Shaping an antibody Fv against a bacterial DUF3107 family protein

The target, a bacterial DUF3107 family protein or one domain of it: MMRARIGIADTPREVELEIDDADAFVAMLEAAHSSKNAFIWVDAVDGKRVGIPVARLGFIELEPEHRVNVGFGT

The starting Fv: VH: EVQLVQSGPELKKPGASVKVSCKASGYTFTSYLINWVRQAPGQGLEWMGWIAPQNGITTYADDFKGRFVFSLDTSVSTAYLQISSLKAEDTAVYYCERKSSSSNWGQGTLVTVSS VL: DIQVTQSPSSLSASVGDRVTITCITSTDIGYSLNWYQQKPGKVPKLLISGASTLVPGVPSRFSGSGSGTDFTLTISSLQPEDVATYYCLQSYGIPWTFGQGTKVEIK

The two are predicted to dock like this:
Amino acid sequence: MMRARIGIADTPREVELEIDDADAFVAMLEAAHSSKNAFIWVDAVDGKRVGIPVARLGFIELEPEHRVNVGFGT
Amino acid sequence: EVQLVQSGPELKKPGASVKVSCKASGYTFTSYLINWVRQAPGQGLEWMGWIAPQNGITTYADDFKGRFVFSLDTSVSTAYLQISSLKAEDTAVYYCERKSSSSNWGQGTLVTVSS
Amino acid sequence: DIQVTQSPSSLSASVGDRVTITCITSTDIGYSLNWYQQKPGKVPKLLISGASTLVPGVPSRFSGSGSGTDFTLTISSLQPEDVATYYCLQSYGIPWTFGQGTKVEIK
Repeated sequence: MMRARIGIADTPREVELEIDDADAFVAMLEAAHSSKNAFIWVDAVDGKRVGIPVARLGFIELEPEHRVNVGFGT
Repeated sequence: EVQLVQSGPELKKPGASVKVSCKASGYTFTSYLINWVRQAPGQGLEWMGWIAPQNGITTYADDFKGRFVFSLDTSVSTAYLQISSLKAEDTAVYYCERKSSSSNWGQGTLVTVSS
Repeated sequence: DIQVTQSPSSLSASVGDRVTITCITSTDIGYSLNWYQQKPGKVPKLLISGASTLVPGVPSRFSGSGSGTDFTLTISSLQPEDVATYYCLQSYGIPWTFGQGTKVEIK
């Protein structure tokens, strides 16, 4: 399991998630962004499902070994 | 227990189509990518692409854009690979894989294309 | 595309030998390098993810190291059941890319 911090564009708001596979997670985000999907849904800590508007992603930070910044602004 | 069970071997003629199924169980199907991997006889592993079951988004490696189509039926937790206009060089074992920290593979489906 | 060059293509070693297999990538991929084992007639099996993370249930004689462009799989003491072809996979950039494989045999 890997922890991810997801920054929202134009705000200090961040979402913190537990993810199983970092590279798969990044790949799904990139595909959703390139296909102009409105949302991507991820499972969060404590079993919550989090819907993230793809257009509002500011950055993604993965611990402990990966950090990926993905700008999804229009 | 996570399991991926693929459909059985196929013998086809050039020009035909084939649809390989990959039925998943033991986990939340929409939470994990499904990779498709090809292995021609005596050859190495070749990444074909993936499908994201959450939204049906697909990505294909360049050699697999066109005749190869990934699809899903989430109501039965099943991924599919369809190959149209089969060629002799499509003869291979086709694997589905759940991309995860533990990785789970289907048993493989041999597709043989012979005149 | 990110090229992955795996070496050697094959090797033959004795039981108990230390075996090393390398993968070199054409660009910095961080830690996004995975190692798979495929025994003859079997499906592939993940050994190591994220360059160095051993999958639960995999024997501790297997280890992975490296980052950036240079990665190594090590078998500290080769066993008869380790006869297999080993593949690395870079999962940093699309298209994801397997190395060509390393066939490991017992002398």

HC and LC mark the binder's heavy and light chains, each numbered sequentially; residues without a prefix belong to the target. All structures were modelled, and effects on binding were computed from those models rather than measured.

The Fv sat across a target helix. HC L33, HC W50, HC I57 and LC W96 covered its nonpolar face of A24, A27, M28, A31 and A32. Polar side chains met the nearby acids D20, D21 and D23, while HC Q54 reached strand residue W41. Each design was compared with the template, the best design so far.

1. LC S91Y and LC W96K replaced two CDR-L3 residues: a serine hydrogen-bonded to D23 and a tryptophan resting on A24. The pair was predicted to weaken binding greatly. No reliable pose emerged. Crowding at D23 or a charge against the nonpolar helix could have been responsible.

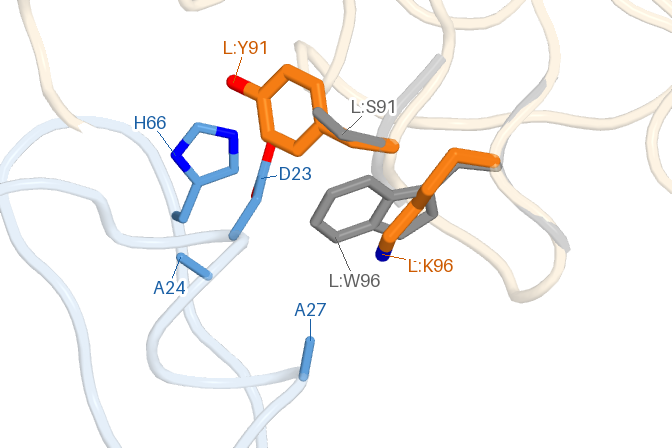
LC S91Y and LC W96K on the template's pose near D23, A24 and A27, with old side chains gray, new ones orange and target residues blue. Here and below, any dashes link polar atoms that lie close in one sampled model; a bond that most other predictions lack is treated as absent in the text.

2. HC Y32F removed the hydroxyl from a CDR-H1 ring lying against D20, and LC Y92T changed a CDR-L3 residue without steady target contact. Predicted binding strengthened, and this design became the template. HC F32 only grazed D20 and LC T92 stayed clear, but D23 gained a salt bridge from HC K99 and a hydrogen bond from LC N34. Any benefit may have been indirect, and neither swap could be credited alone.

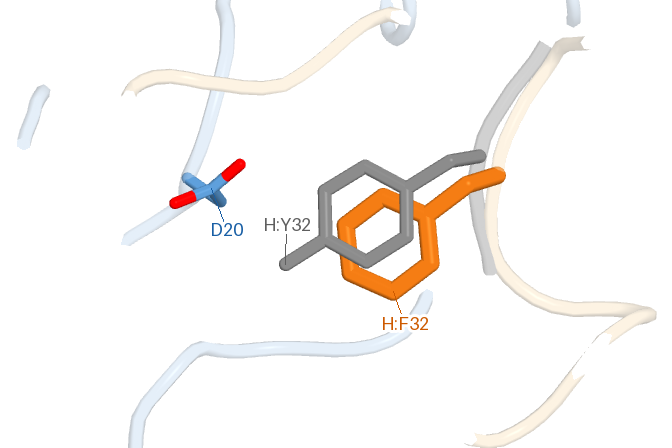
HC Y32F beside D20.

3. LC Y31E altered a CDR-L1 residue that now had no steady contact, alongside LC W96K, whose tryptophan lay on D23 and A27. A large loss of binding was predicted. Again the model found no convincing pose. The lysine shared with design 1 was the likelier cause, though it was never tried alone.

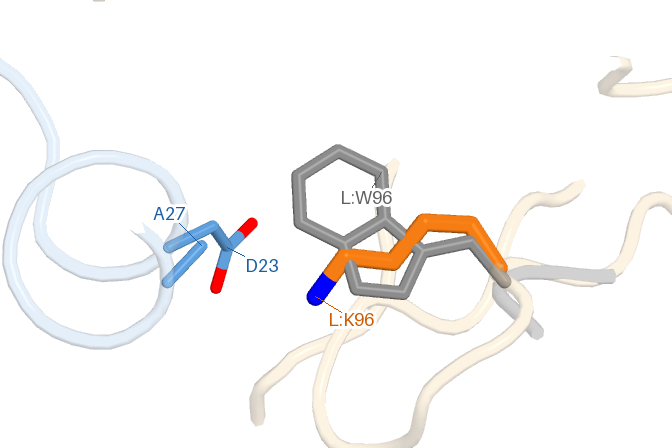
LC W96K on the template's pose near D23 and A27.

4. HC S31N enlarged a CDR-H1 serine that hydrogen-bonded to D43. The swap was predicted to weaken binding. Asparagine touched D43 without that bond, and other contacts with D23 and A27 disappeared, suggesting that the larger side chain disturbed the fit.

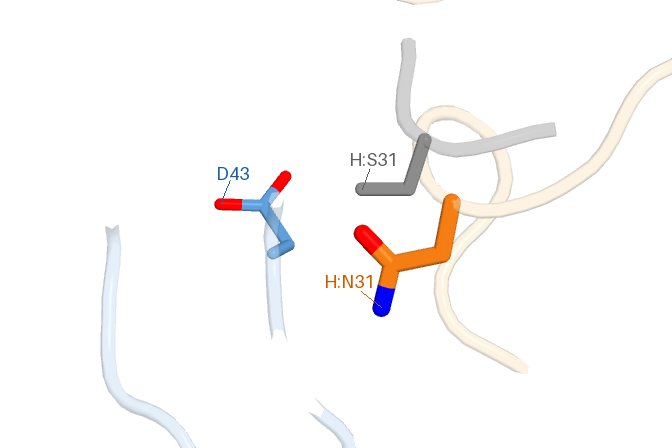
HC S31N beside D43.

5. LC P95T replaced a CDR-L3 proline that made no steady target contact. Binding was predicted to strengthen, and the swap was carried forward. Threonine made no contact either, but its neighbour LC I94 settled onto A27, E30 and A31, while D23 lost the bonds gained in design 2. Removing proline's backbone constraint probably let the loop meet the helix.

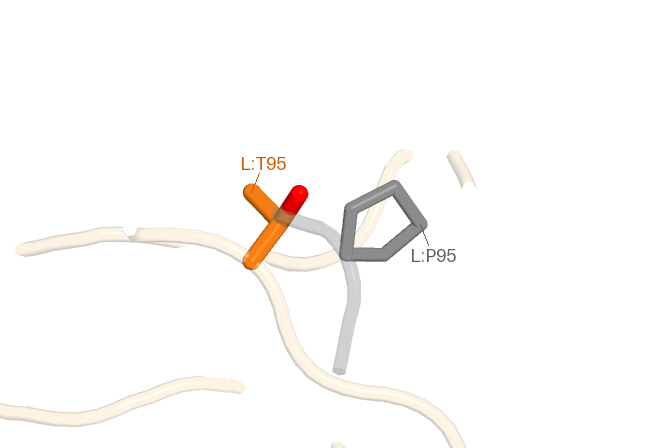
LC P95T, with no target residue close enough to be drawn.

6. HC S31A removed the hydroxyl that bonded to D43. Predicted binding was essentially unchanged, so the template stood. Alanine had no steady contact, implying that this hydrogen bond contributed little and that design 4 had suffered from something beyond its loss.

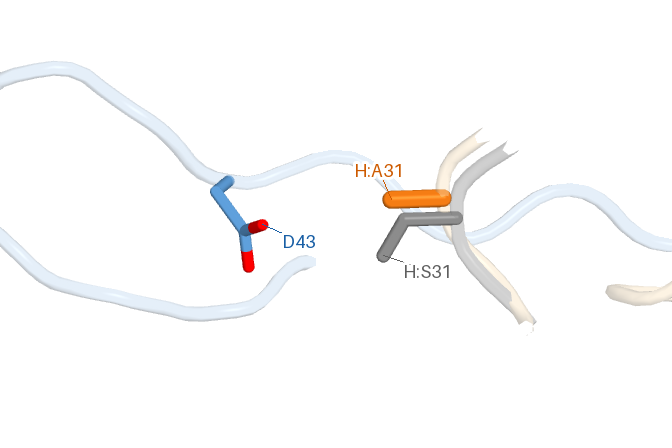
HC S31A near D43.

7. HC A52Y enlarged a CDR-H2 alanine that only brushed M28, and HC P53A replaced the adjacent proline, which had no steady contact. Together they were predicted to strengthen binding, and both entered the template. HC Y52 and HC W50 now pressed on M28, although HC S31 lost its bond to D43. Aromatic rings suit methionine's flexible, nonpolar side chain, but a freer backbone may also have helped.

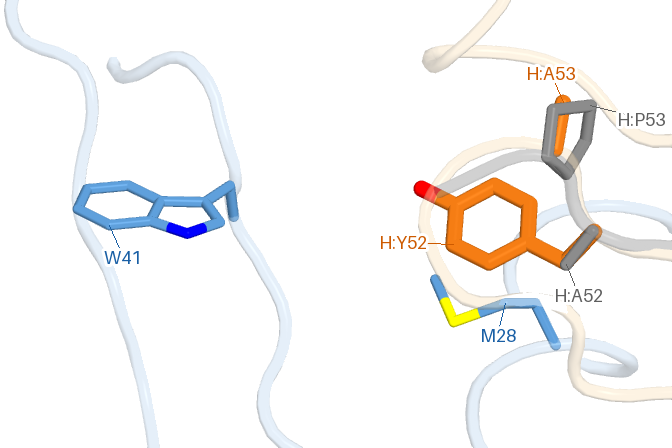
HC A52Y and HC P53A near M28 and W41.

8. HC F32Y restored the hydroxyl to the ring against D20, while LC W96F shrank the ring covering A24 and A27. The prediction showed no real change in binding, and neither swap was kept. HC Y32 still met D20, LC F96 retained A27, and HC K99 picked up A24. Both positions appeared to tolerate a related aromatic, at least together.

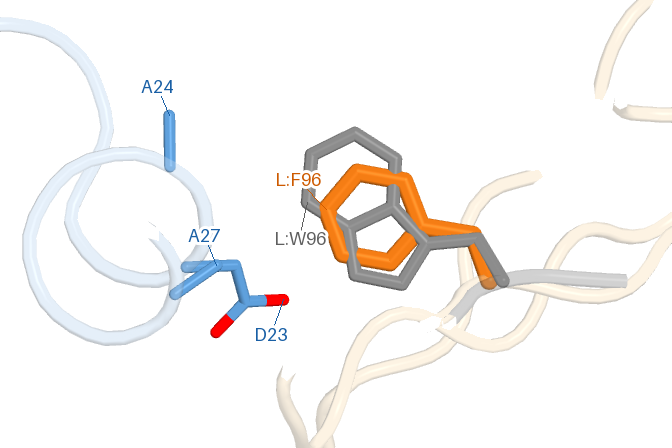
LC W96F near D23, A24 and A27.

9. HC I57V shortened a CDR-H2 residue covering A31 and A32, and HC K99H replaced the CDR-H3 lysine salt-bridged to D21. This design was predicted to weaken binding sharply. Valine kept both alanines and added M28, but histidine scarcely reached D21, the pose moved, and HC Q54 left W41. Histidine is shorter and mostly uncharged, so the missing salt bridge was the more plausible cause.

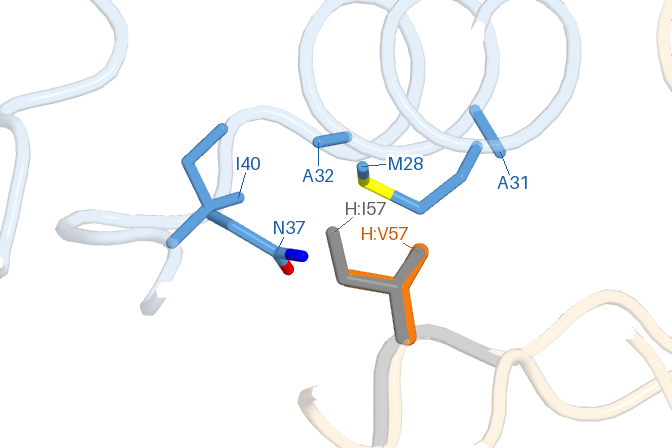
HC I57V near M28, A31 and A32, with the old binder laid onto the new pose.

10. HC L33W put a much larger residue where a CDR-H1 leucine nestled against A24 and M28. Predicted binding fell steeply. Tryptophan touched the same pair, but HC F32 came off D20, HC W50 off M28, and HC K99 no longer lay against D21. Its bulk probably pushed these neighbours out of place.

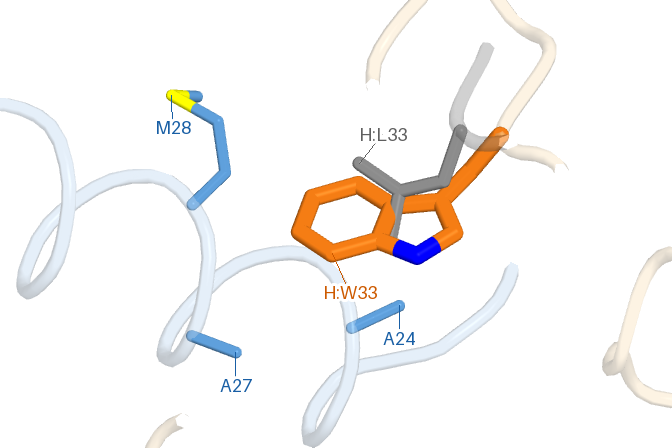
HC L33W near A24, A27 and M28.

11. HC W50F and HC Y52K changed two CDR-H2 rings, the first spanning A27, M28 and A31 and the second covering M28. Much weaker binding was predicted. The complex had no dependable pose, perhaps because the helix lost aromatic cover while being offered a charge.

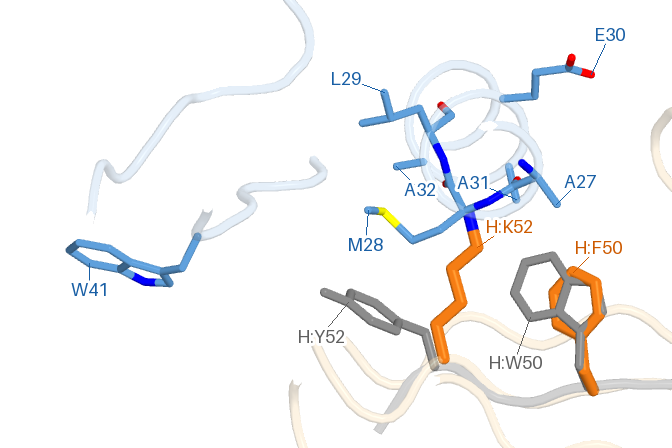
HC W50F and HC Y52K on the template's pose near A27, M28 and A31.

12. HC Y52K alone replaced the tyrosine on M28. It too was predicted to weaken binding severely, and gave no trustworthy pose. Lysine thus sufficed to explain design 11, leaving HC W50F unjudged. Since alanine had been tolerated here, burying a charge beside methionine probably cost more than losing the ring.

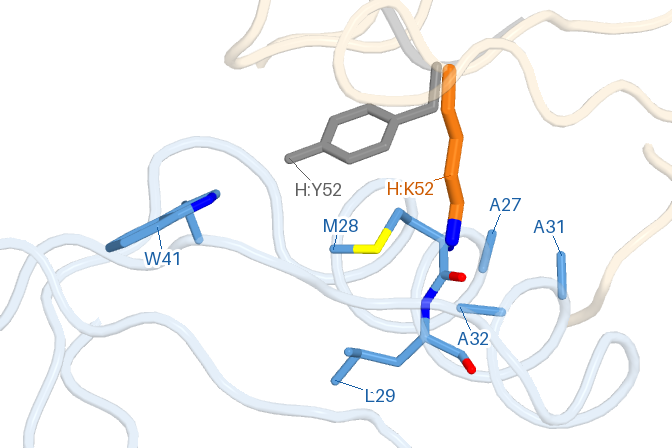
HC Y52K on the template's pose near M28, A31 and W41.

13. LC S91V exchanged the serine bonded to D23 for a small nonpolar residue. Predicted binding held about level, and the serine stayed. Valine touched D23 without a hydrogen bond, so compact size may have mattered more than the hydroxyl.

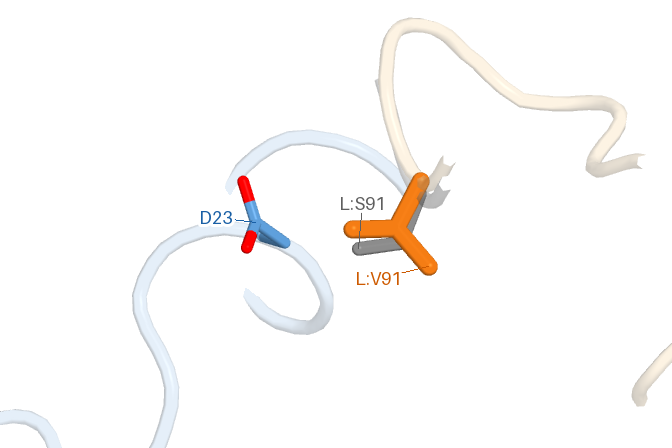
LC S91V beside D23.

14. HC F32K placed a positive charge where phenylalanine met D20, and LC W96V removed the ring over A24 and A27. The combination was predicted to weaken binding. Lysine formed a salt bridge with D20, but valine had no steady contact, and HC Q54 lost W41 as the pose shifted. The new ion pair apparently could not repay the lost packing.

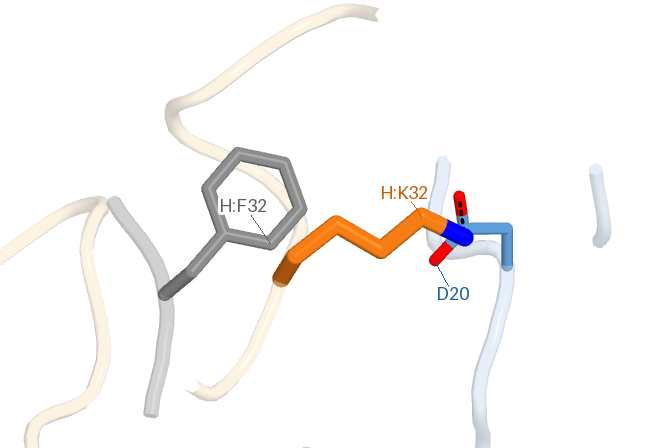
HC F32K beside D20.

15. HC I57E made the residue over A31 and A32 acidic, while LC Y31N changed one without steady contact. Binding weakened in the prediction. Glutamate hydrogen-bonded to S35 and N37 but gave up A32, HC W50 left M28, and LC N31 remained uninvolved. Polar bonds at the rim were probably a poor trade for nonpolar cover.

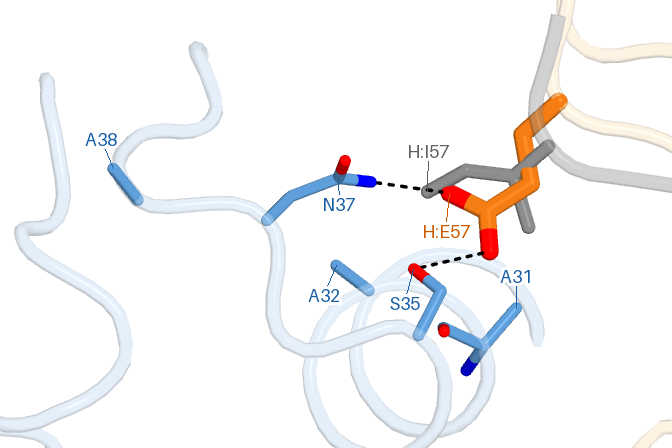
HC I57E near A31, A32, S35 and N37.

16. HC Y52V shrank the residue on M28, and LC S32K replaced a CDR-L1 serine hydrogen-bonded to D23. These swaps were predicted to weaken binding. Lysine salt-bridged D23 and valine still touched M28, but HC W50 lost M28, HC I57 lost A32 and HC F32 lost D20. Either swap could have loosened the packing.

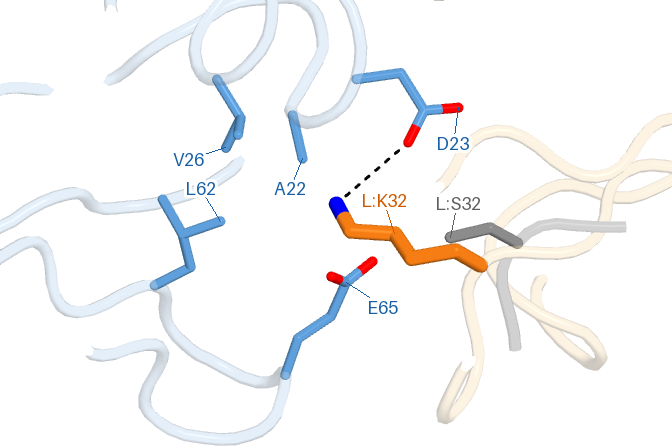
LC S32K near A22, D23 and V26.

17. LC G93W added a large ring at a CDR-L3 glycine that skimmed A27 and E30. The model predicted a major weakening of binding. Tryptophan lay against E30, but LC I94 lost A31 and HC W50 lost M28. The loop probably needed glycine's small size or backbone freedom.

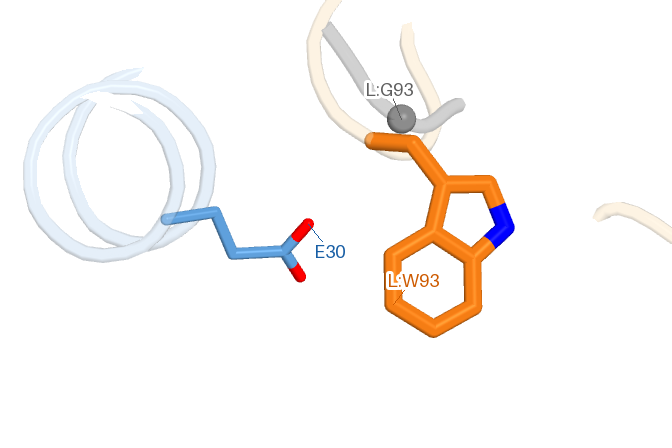
LC G93W beside E30.

18. HC Q54S shortened the CDR-H2 glutamine that lay against W41 and hydrogen-bonded to its backbone. Weaker binding was predicted. Serine made only glancing contact with W41 and R49, and was evidently too short to bond to the strand.

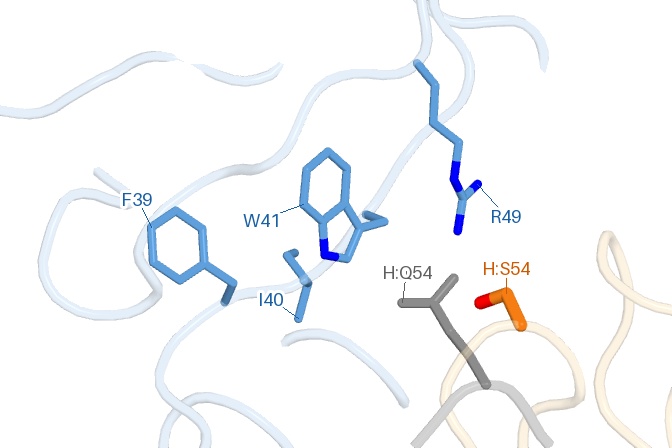
HC Q54S near F39, I40, W41 and R49.

The best overall was design 7, carrying HC Y32F, HC A52Y, HC P53A, LC Y92T and LC P95T. It was predicted to bind far more strongly than the start, with moderate confidence in the modelled interface.

The final Fv: VH: EVQLVQSGPELKKPGASVKVSCKASGYTFTSFLINWVRQAPGQGLEWMGWIYAQNGITTYADDFKGRFVFSLDTSVSTAYLQISSLKAEDTAVYYCERKSSSSNWGQGTLVTVSS VL: DIQVTQSPSSLSASVGDRVTITCITSTDIGYSLNWYQQKPGKVPKLLISGASTLVPGVPSRFSGSGSGTDFTLTISSLQPEDVATYYCLQSTGITWTFGQGTKVEIK

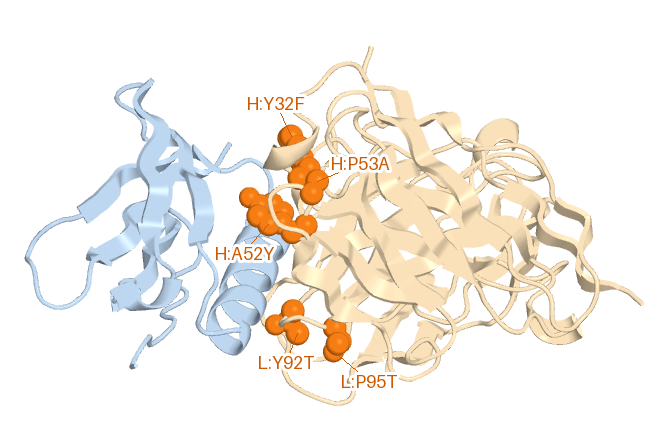
The whole final complex, with the target pale blue, the binder pale orange and side chains that differ from the start as orange spheres.

For this target, the predictions favored close, uncharged cover of the helix from A24 to A32. That meant leucine at HC 33, aromatics at HC 50, HC 52 and LC 96, and isoleucine at HC 57 and LC 94, with threonine preferred to proline at LC 95. Around this core they favored a lysine at HC 99 for D21, a glutamine at HC 54 long enough to reach the W41 backbone, and small residues at LC 32 and LC 91 beside D23. HC F32 and HC S101 met D20 throughout the final pose. Several of these preferences rested on paired swaps or on contacts alone.

The predictions disfavored charge against the nonpolar helix face, most clearly lysine at HC 52, and tryptophan at HC 33 or LC 93. Although the site was acidic, designs that gained a salt bridge while surrendering packing were predicted to bind more weakly.